Editing an antibody Fv against phosphoribosyl-ATP pyrophosphatase

The starting design was an antibody Fv that sat across several helices and a loop of phosphoribosyl-ATP pyrophosphatase from Metallosphaera sedula. All structures and outcomes here are computed predictions, untested by experiment.

Target: MTDVLEELSGIIAQRLREMPEGSYTASLAKKGKGYVARKVGEEAVEVVVASLSEGRERVVSETADLIYHLLVLLAMEGISLDEVRDELRRRMK

Starting design: VH: EVQLVESGGGLVQPGGSLRLSCAASGFTFSFYWMNWVRQAPGKGLEWVGQIKSKADGYTTHYAESVKGRFTISRDDSKNSLYLQMNSLKTEDTAVYYCAREGHHFDDLIVYWGQGTTVTVSS VL: DIVMTQTPLSLSVTPGQPASISCKSSQSLAHKFHGNALNWVLQKPGQSPQRLIYEGSKRASGVPDRFSGSGSGTDFTLKISRVEAEDVGVYYCMQLLSLLTFGQGTKLEIK

Backbone model:
């Protein structure tokens, strides 16, 4: 089965190339890397808030939002998900 | 450049069966959830059912009016969506549309095919 | 399922006059990234549905600016500031927050 993060990264890359109407990913790119980096920080804070004061469903939801914006940021930097996987695997030795 | 082309419609008697197809192009078909939507003559749009993507295990959902009679399937290698209709009733007479749902993390856009007509009558 | 309720079900409008269509959902359609998960589509006679408004309020490409969408949460409105002959057809609201569901449709006719 295709990993959902790989599928998501592929879709993000396509949206950044094509910049289609109605695309949230394309709108993030138009606002620029600084904006996306701030979104990553915001979603990270939401994960913390959810963990400390909201509940499991919110933690899952906010973590998914964080992962998505991280993948957008990585794509805008030209960094593949595999580069991140390789670094994590190196640390698991 | 997203294109959806339905086929397989026709005249069938009550209690009969019919299989509709939808040929997709212009996008990576295996990544998308696909829907069937129908419209009876002079009536509104009615959602028929959905099949999810490969990553979601091809899970299906159906409107109550068609559960047990209709089966949605797909063949990602052929970029094709299917609707198997069994035990057809006159109220199933409609134009059937294939529809591609966007990824909700990114867009809320539905692309429609041109439709294929199913007539169920004696 | 999210139930979509449209009013009116039929409109007869003199060309050049405004039209307004209401759509109410049984649950909030608010979306974290897209505002609201509500589309308006037009089905002209003999045609498949075509997109007019997405996210409750944004015009799709090629849609004239006489069309506007407003509302949020559970209450949405489509307005046509000056109806033209080519606007004839059936207007549907539809939600995309979960399994697709549609309003009953509003048939727009010219007097």
């Amino acid at each position: 089965m295709t990993d959902v993060l790989e599928e998501l990264s592929g879709i993000i890359a396509q949206r950044l190339r094509e910049m289609p109407e109605g695309s949230y990913t394309a709108s993030l790119a138009k606002k620029g890397k600084g904006y996306v980096a701030r979104k990553v920080g915001e979603e990270a804070v939401e994960v913390v808030v959810a963990s400390l004061s909201e509940g499991r469903e919110r933690v899952v939801s906010e973590t998914a939002d964080l992962i998505y914006h991280l993948l957008v940021l990585l794509a805008m930097e030209g960094i593949s998900l595999d580069e991140v996987r390789d670094e994590l695997r190196r640390r698991m030795k | 450049e997203v294109q959806l082309v339905e086929s397989g419609g026709g005249l069938v008697q009550p209690g009969g069966s019919l299989r509709l197809s939808c040929a997709a192009s212009g996008f990576t078909f295996s990544f998308y959830w696909m829907n069937w939507v129908r419209q009876a003559p002079g009536k509104g749009l009615e959602w028929v059912g959905q099949i999810k993507s490969k990553a979601d295990g091809y899970t299906t959902h159906y409107a109550e009016s068609v559960k047990g009679r209709f089966t949605i399937s797909r063949d990602d290698s052929k970029n094709s969506l299917y609707l198997q209709m069994n035990s057809l009733k006159t109220e199933d007479t409609a134009v059937y549309y294939c529809a591609r749902e966007g990824h909700h993390f990114d867009d809320l856009i539905v692309y429609w095919g041109q439709g294929t007509t199913v007539t169920v009558s004696s | 399922d999210i139930v979509m309720t449209q009013t009116p079900l039929s409109l007869s409008v003199t060309p050049g006059q405004p039209a307004s269509i209401s759509c109410k959902s049984s649950q909030s359609l608010a979306h974290k990234f897209h505002g609201n998960a509500l589309n308006w589509v037009l089905q002209k006679p003999g045609q498949s549905p075509q997109r007019l408004i997405y996210e409750g309020s944004k015009r799709a490409s090629g849609v004239p600016d006489r069309f506007s969408g407003s509302g949020s949460g559970t209450d949405f409105t489509l307005k046509i500031s000056r109806v033209e002959a080519e606007d004839v057809g059936v207007y549907y609201c539809m939600q995309l927050l979960s399994l697709l569901t549609f309003g009953q449709g509003t048939k727009l006719e010219i007097k």

Numbering is sequential along each chain. Antibody residues are marked VH or VL, and unmarked residues belong to the target.

In CDR-H3, VH F105 lay against L8, I11 and Y68, while VH D106 and VH D107 paired with R15. From CDR-L1, VL K32 reached the acidic E43, E62 and D65, and VL F33 and VL H34 met Y24. Each variant was built on and compared with the template, the best design so far, initially this one.

The first variant, VH A55M/D106N/D107N, made the modelled interaction much weaker. VH A55 in CDR-H2 had only grazed T2 and E7, but both aspartates had formed salt bridges with R15, and VH D106 had also hydrogen bonded to S23, Y24 and T25. The variant could not be placed reliably. Asparagine keeps aspartate's shape without its charge, so lost attraction to R15 is a plausible cause.

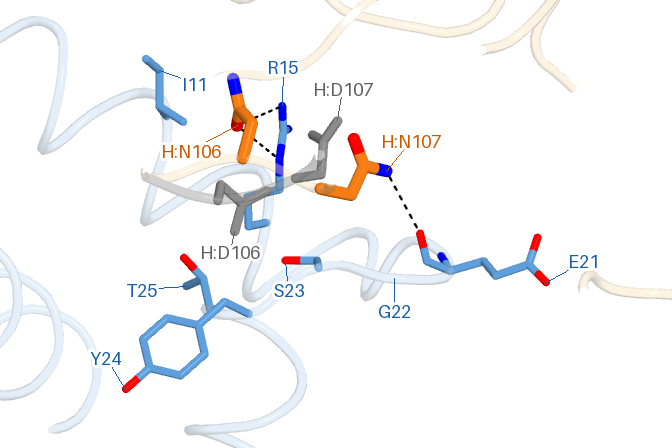
VH D106N/D107N near target R15 and S23 to T25, with old side chains gray, new ones orange and target residues blue. In every panel, a dashed line is a polar contact in that particular model; the text counts only contacts that most of the models share.

With VH F31R/I109P and VL F33K, the modelled interaction weakened. VH F31 in CDR-H1 had rested on E7 and I11, VL F33 had covered Y24, D65 and H69, and VH I109 in CDR-H3 had brushed E21 and G22. No dependable pose emerged. Trading two rings for flexible, charged chains may have cost packing, though the proline could also have bent its loop.

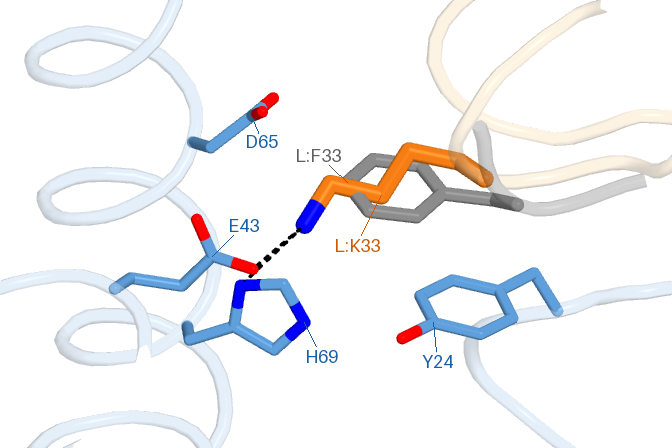
VL F33K beside target Y24, E43, D65 and H69.

VH H103W/D106I/D107V gave a far weaker modelled interaction. VH H103 in CDR-H3 had touched I11, and the new side chains could not be located with confidence. Isoleucine and valine cannot supply the aspartates' salt bridges or side-chain hydrogen bonds, and the bulky tryptophan may have added to the cost.

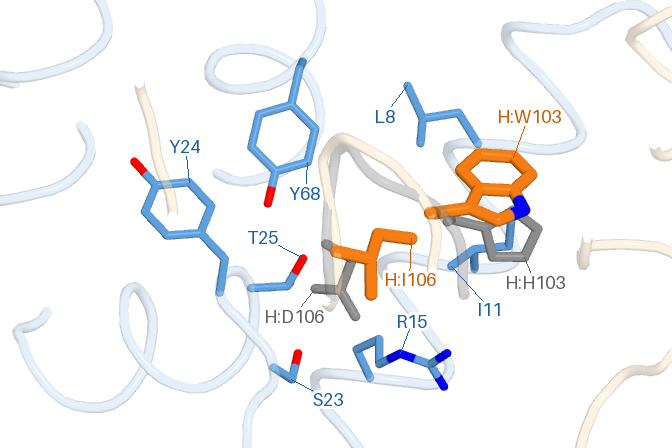
VH H103W/D106I near target I11, R15 and S23 to T25.

Pairing VH S53A with VL F33V weakened the modelled interaction. VH S53 in CDR-H2 had scarcely reached E7, whereas the VL F33 ring had spanned three target residues. The pose was uncertain, but the small valine seems the likelier cause.

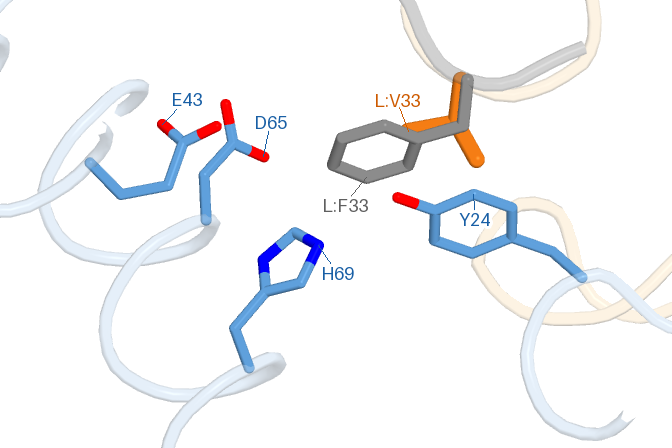
VL F33V beside target Y24, D65 and H69.

VL K32H, made alone, left the modelled interaction weaker. Lysine had formed salt bridges with E43, E62 and D65. No trustworthy pose was found with histidine, which is shorter and mostly neutral and so probably a poor partner for this acidic cluster.

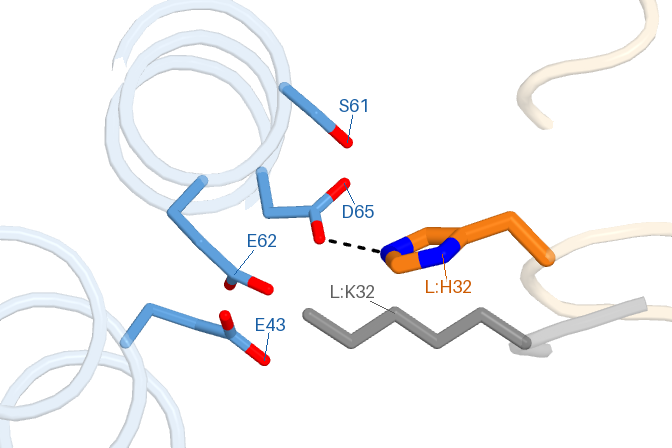
VL K32H facing target E43, E62 and D65.

VH F31W, also made alone, strengthened the modelled interaction. Tryptophan kept phenylalanine's contacts with E7 and I11 and added G10 and Q14. Glycine leaves an open patch on a helix, which the broader ring appears to have covered. This variant became the template.

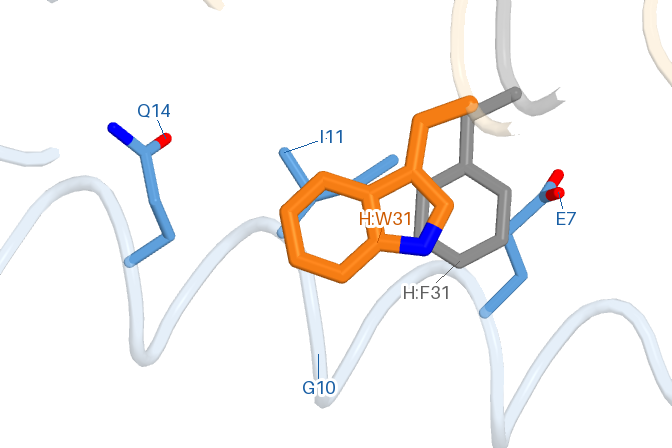
VH F31W against target E7, G10, I11 and Q14.

Next, VH F105H with VL K32H/H34L weakened the modelled interaction sharply. The edits replaced the ring on L8, I11 and Y68, the lysine at the acidic cluster and the histidine on Y24, and no reliable placement remained. VL K32H had already been costly alone. A polar ring among nonpolar neighbours at VH 105 may have compounded that.

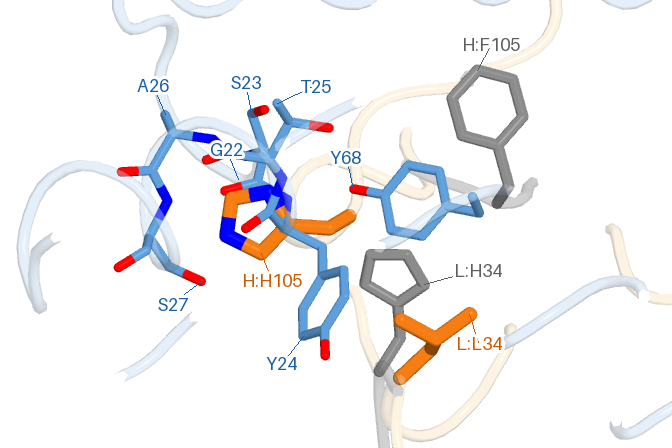
VH F105H and VL H34L, laid onto the earlier design's pose, near target Y24 and Y68.

After VH H104Q in CDR-H3, the modelled interaction was about the same. Neither side chain held a steady target contact. VH D106 lost a hydrogen bond to the Y24 backbone at no evident cost, and the template was retained.

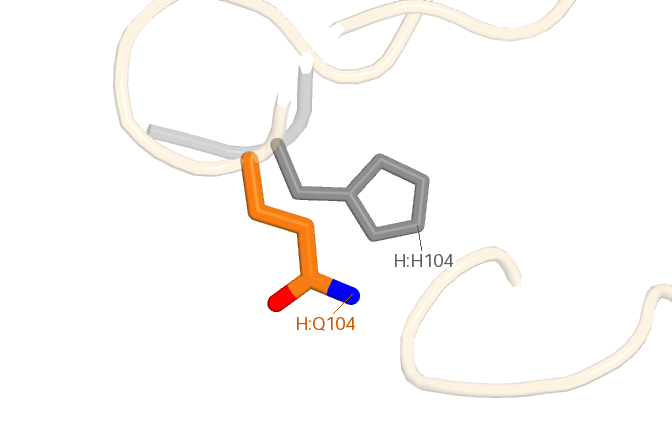
VH H104Q, with no target residue close enough to draw.

One position earlier, VH H103E produced a weaker modelled interaction. In this template, histidine had touched I11 and hydrogen bonded to R15. Glutamate might seem a natural partner for arginine, but it gave no convincing pose, perhaps because its charge sat poorly beside nonpolar I11 and the loop's existing aspartates.

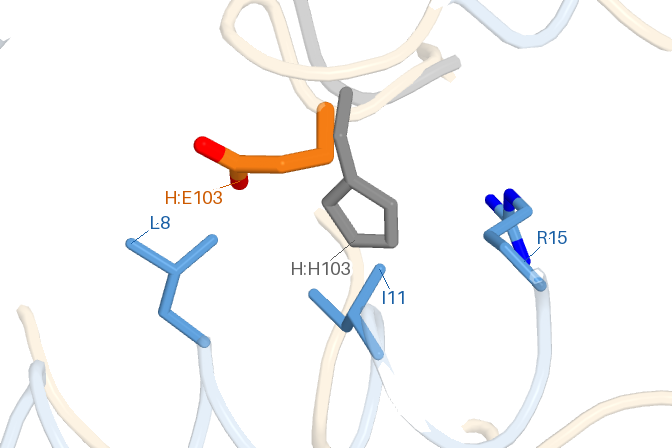
VH H103E near target L8, I11 and R15.

With VH A55V/D56N in CDR-H2, the modelled interaction grew stronger. Valine lay against E7, as alanine had in the template, and VH 56 had no steady contact before or after. These contacts do not explain the gain. Extra nonpolar surface or less negative charge near E7 could have helped, and both edits entered the template.

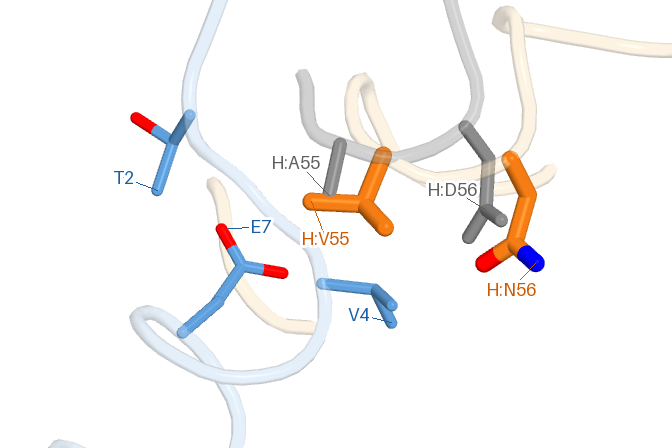
VH A55V/D56N near target T2, V4 and E7.

VL S57T in CDR-L2 made no appreciable difference to the modelled interaction. Neither serine nor threonine engaged the target consistently, and the edit was not kept.

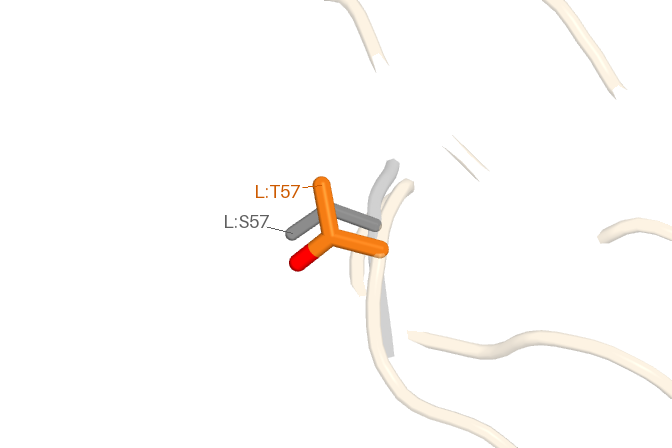
VL S57T, with no target residue near enough to show.

Combining VH F105V with VL K32A made the modelled interaction weaker. Valine still reached L8 and Y68 but lost I11, and alanine gave up all of lysine's salt bridges. VL F33 gained a contact with Y68, apparently too little to offset the two shortened side chains.

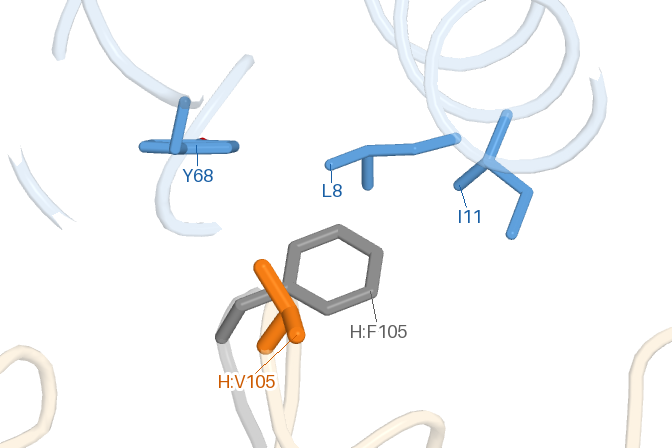
VH F105V beside target L8, I11 and Y68.

VH Y58G in CDR-H2 left the modelled interaction essentially unchanged. Neither residue had a lasting target contact, which probably explains why a whole ring was dispensable. The template kept its tyrosine.

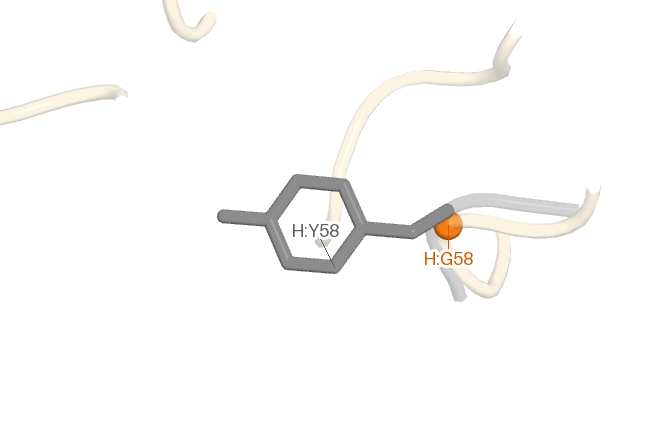
VH Y58G, with no target residue within drawing range.

Under VH D107F and VL F33G/S61M, the modelled interaction became much weaker. VH F107 lay on G22 and S23 instead of pairing with R15. VL G33 only skimmed Y24 and K39, where the ring had covered Y24, D65 and H69. In CDR-L2, VL M61 replaced a backbone hydrogen bond to E21 with packing. Salt bridges from VL K32 to D65 and from framework VL R51 to E21 also vanished, suggesting that the disruption spread beyond the edited sites.

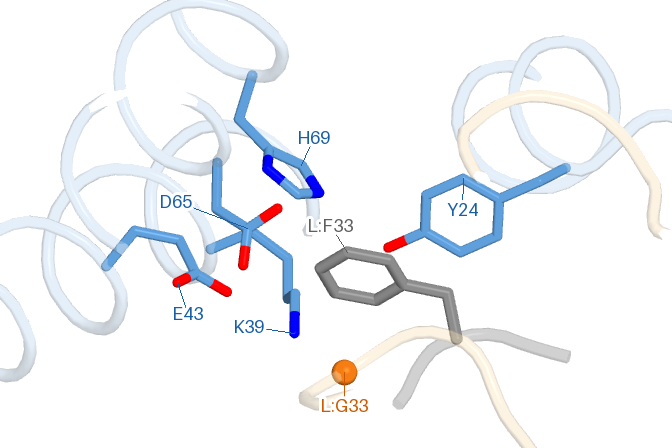
VL F33G near target Y24, K39, D65 and H69.

VH H103P/D107E with VL L99P yielded a stronger modelled interaction. VH P103 kept the contact with I11 but lost histidine's hydrogen bond to R15, while VH E107 preserved the salt bridge and VH I109 settled onto G22. VL 99 in CDR-L3 made no steady contact either way. The prolines may have stiffened their loops, or glutamate's longer reach may have suited R15, but no edit was tested alone. All three passed into the template.

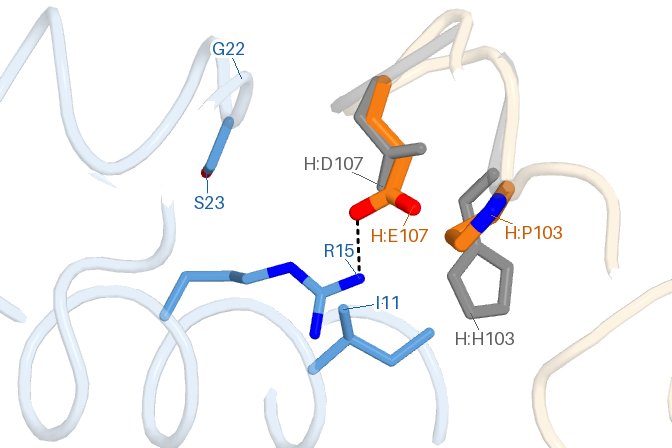
VH H103P/D107E near target I11, R15, G22 and S23.

VH W31Y/V55A/P103N greatly weakened the modelled interaction. Tyrosine touched the same residues as tryptophan, and asparagine stayed on I11. Where valine now met only V4, alanine reached T2, V4 and E7, with a backbone hydrogen bond to E7, and VH S53 also bonded to E7. However, VH F105 exchanged I11 for A64, VH D106 lost a hydrogen bond to the Y24 backbone, and VH R100 in CDR-H3 came close to the likewise positive R15. Repulsion and shifted packing may have outweighed the new contacts.

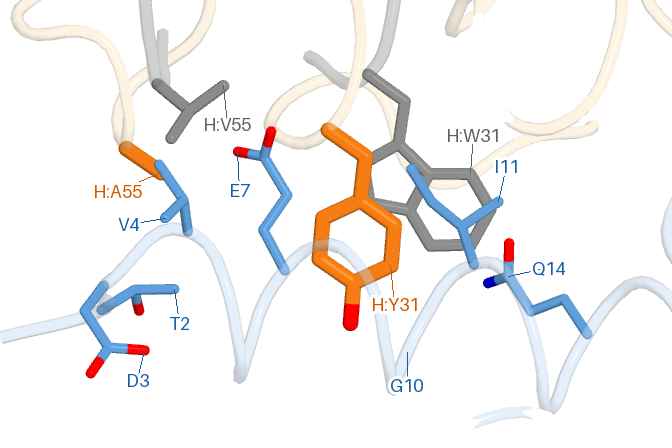
VH W31Y/V55A near target V4, E7, G10, I11 and Q14.

The best design carried VH F31W/A55V/D56N/H103P/D107E and VL L99P. Its modelled interaction was far stronger than the starting design's, and its interface was predicted with moderate confidence.

Final design: VH: EVQLVESGGGLVQPGGSLRLSCAASGFTFSWYWMNWVRQAPGKGLEWVGQIKSKVNGYTTHYAESVKGRFTISRDDSKNSLYLQMNSLKTEDTAVYYCAREGPHFDELIVYWGQGTTVTVSS VL: DIVMTQTPLSLSVTPGQPASISCKSSQSLAHKFHGNALNWVLQKPGQSPQRLIYEGSKRASGVPDRFSGSGSGTDFTLKISRVEAEDVGVYYCMQLLSPLTFGQGTKLEIK

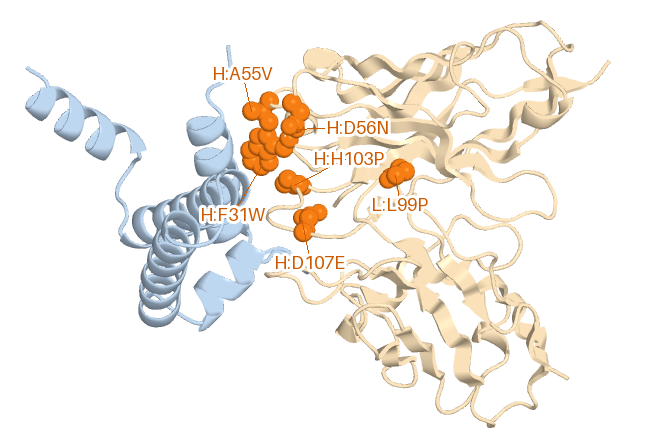
The final complex, with the target pale blue, the binder pale orange and side chains that differ from the start as orange spheres.

Against this target, the predictions favor aromatic packing combined with matched charges. They favor tryptophan at VH 31 along the helix from E7 to Q14, phenylalanine at VH 105 against L8, I11 and Y68, and phenylalanine at VL 33 over Y24, D65 and H69. R15 and its neighbouring loop suit aspartate at VH 106 and an acidic residue at VH 107, while E43, E62 and D65 suit lysine at VL 32. VH V55 and VH P103 add compact nonpolar contacts. Of these preferences, only those at VH 31 and VL 32 were isolated by single edits.

The predictions argue against removing those charges, shrinking the contacting phenylalanines or putting glutamate at VH 103, and they suggest keeping positive charge away from R15. The edits tried at VH 104, VH 58 and VL 57, which lacked steady target contacts, were tolerated but offered no predicted gain.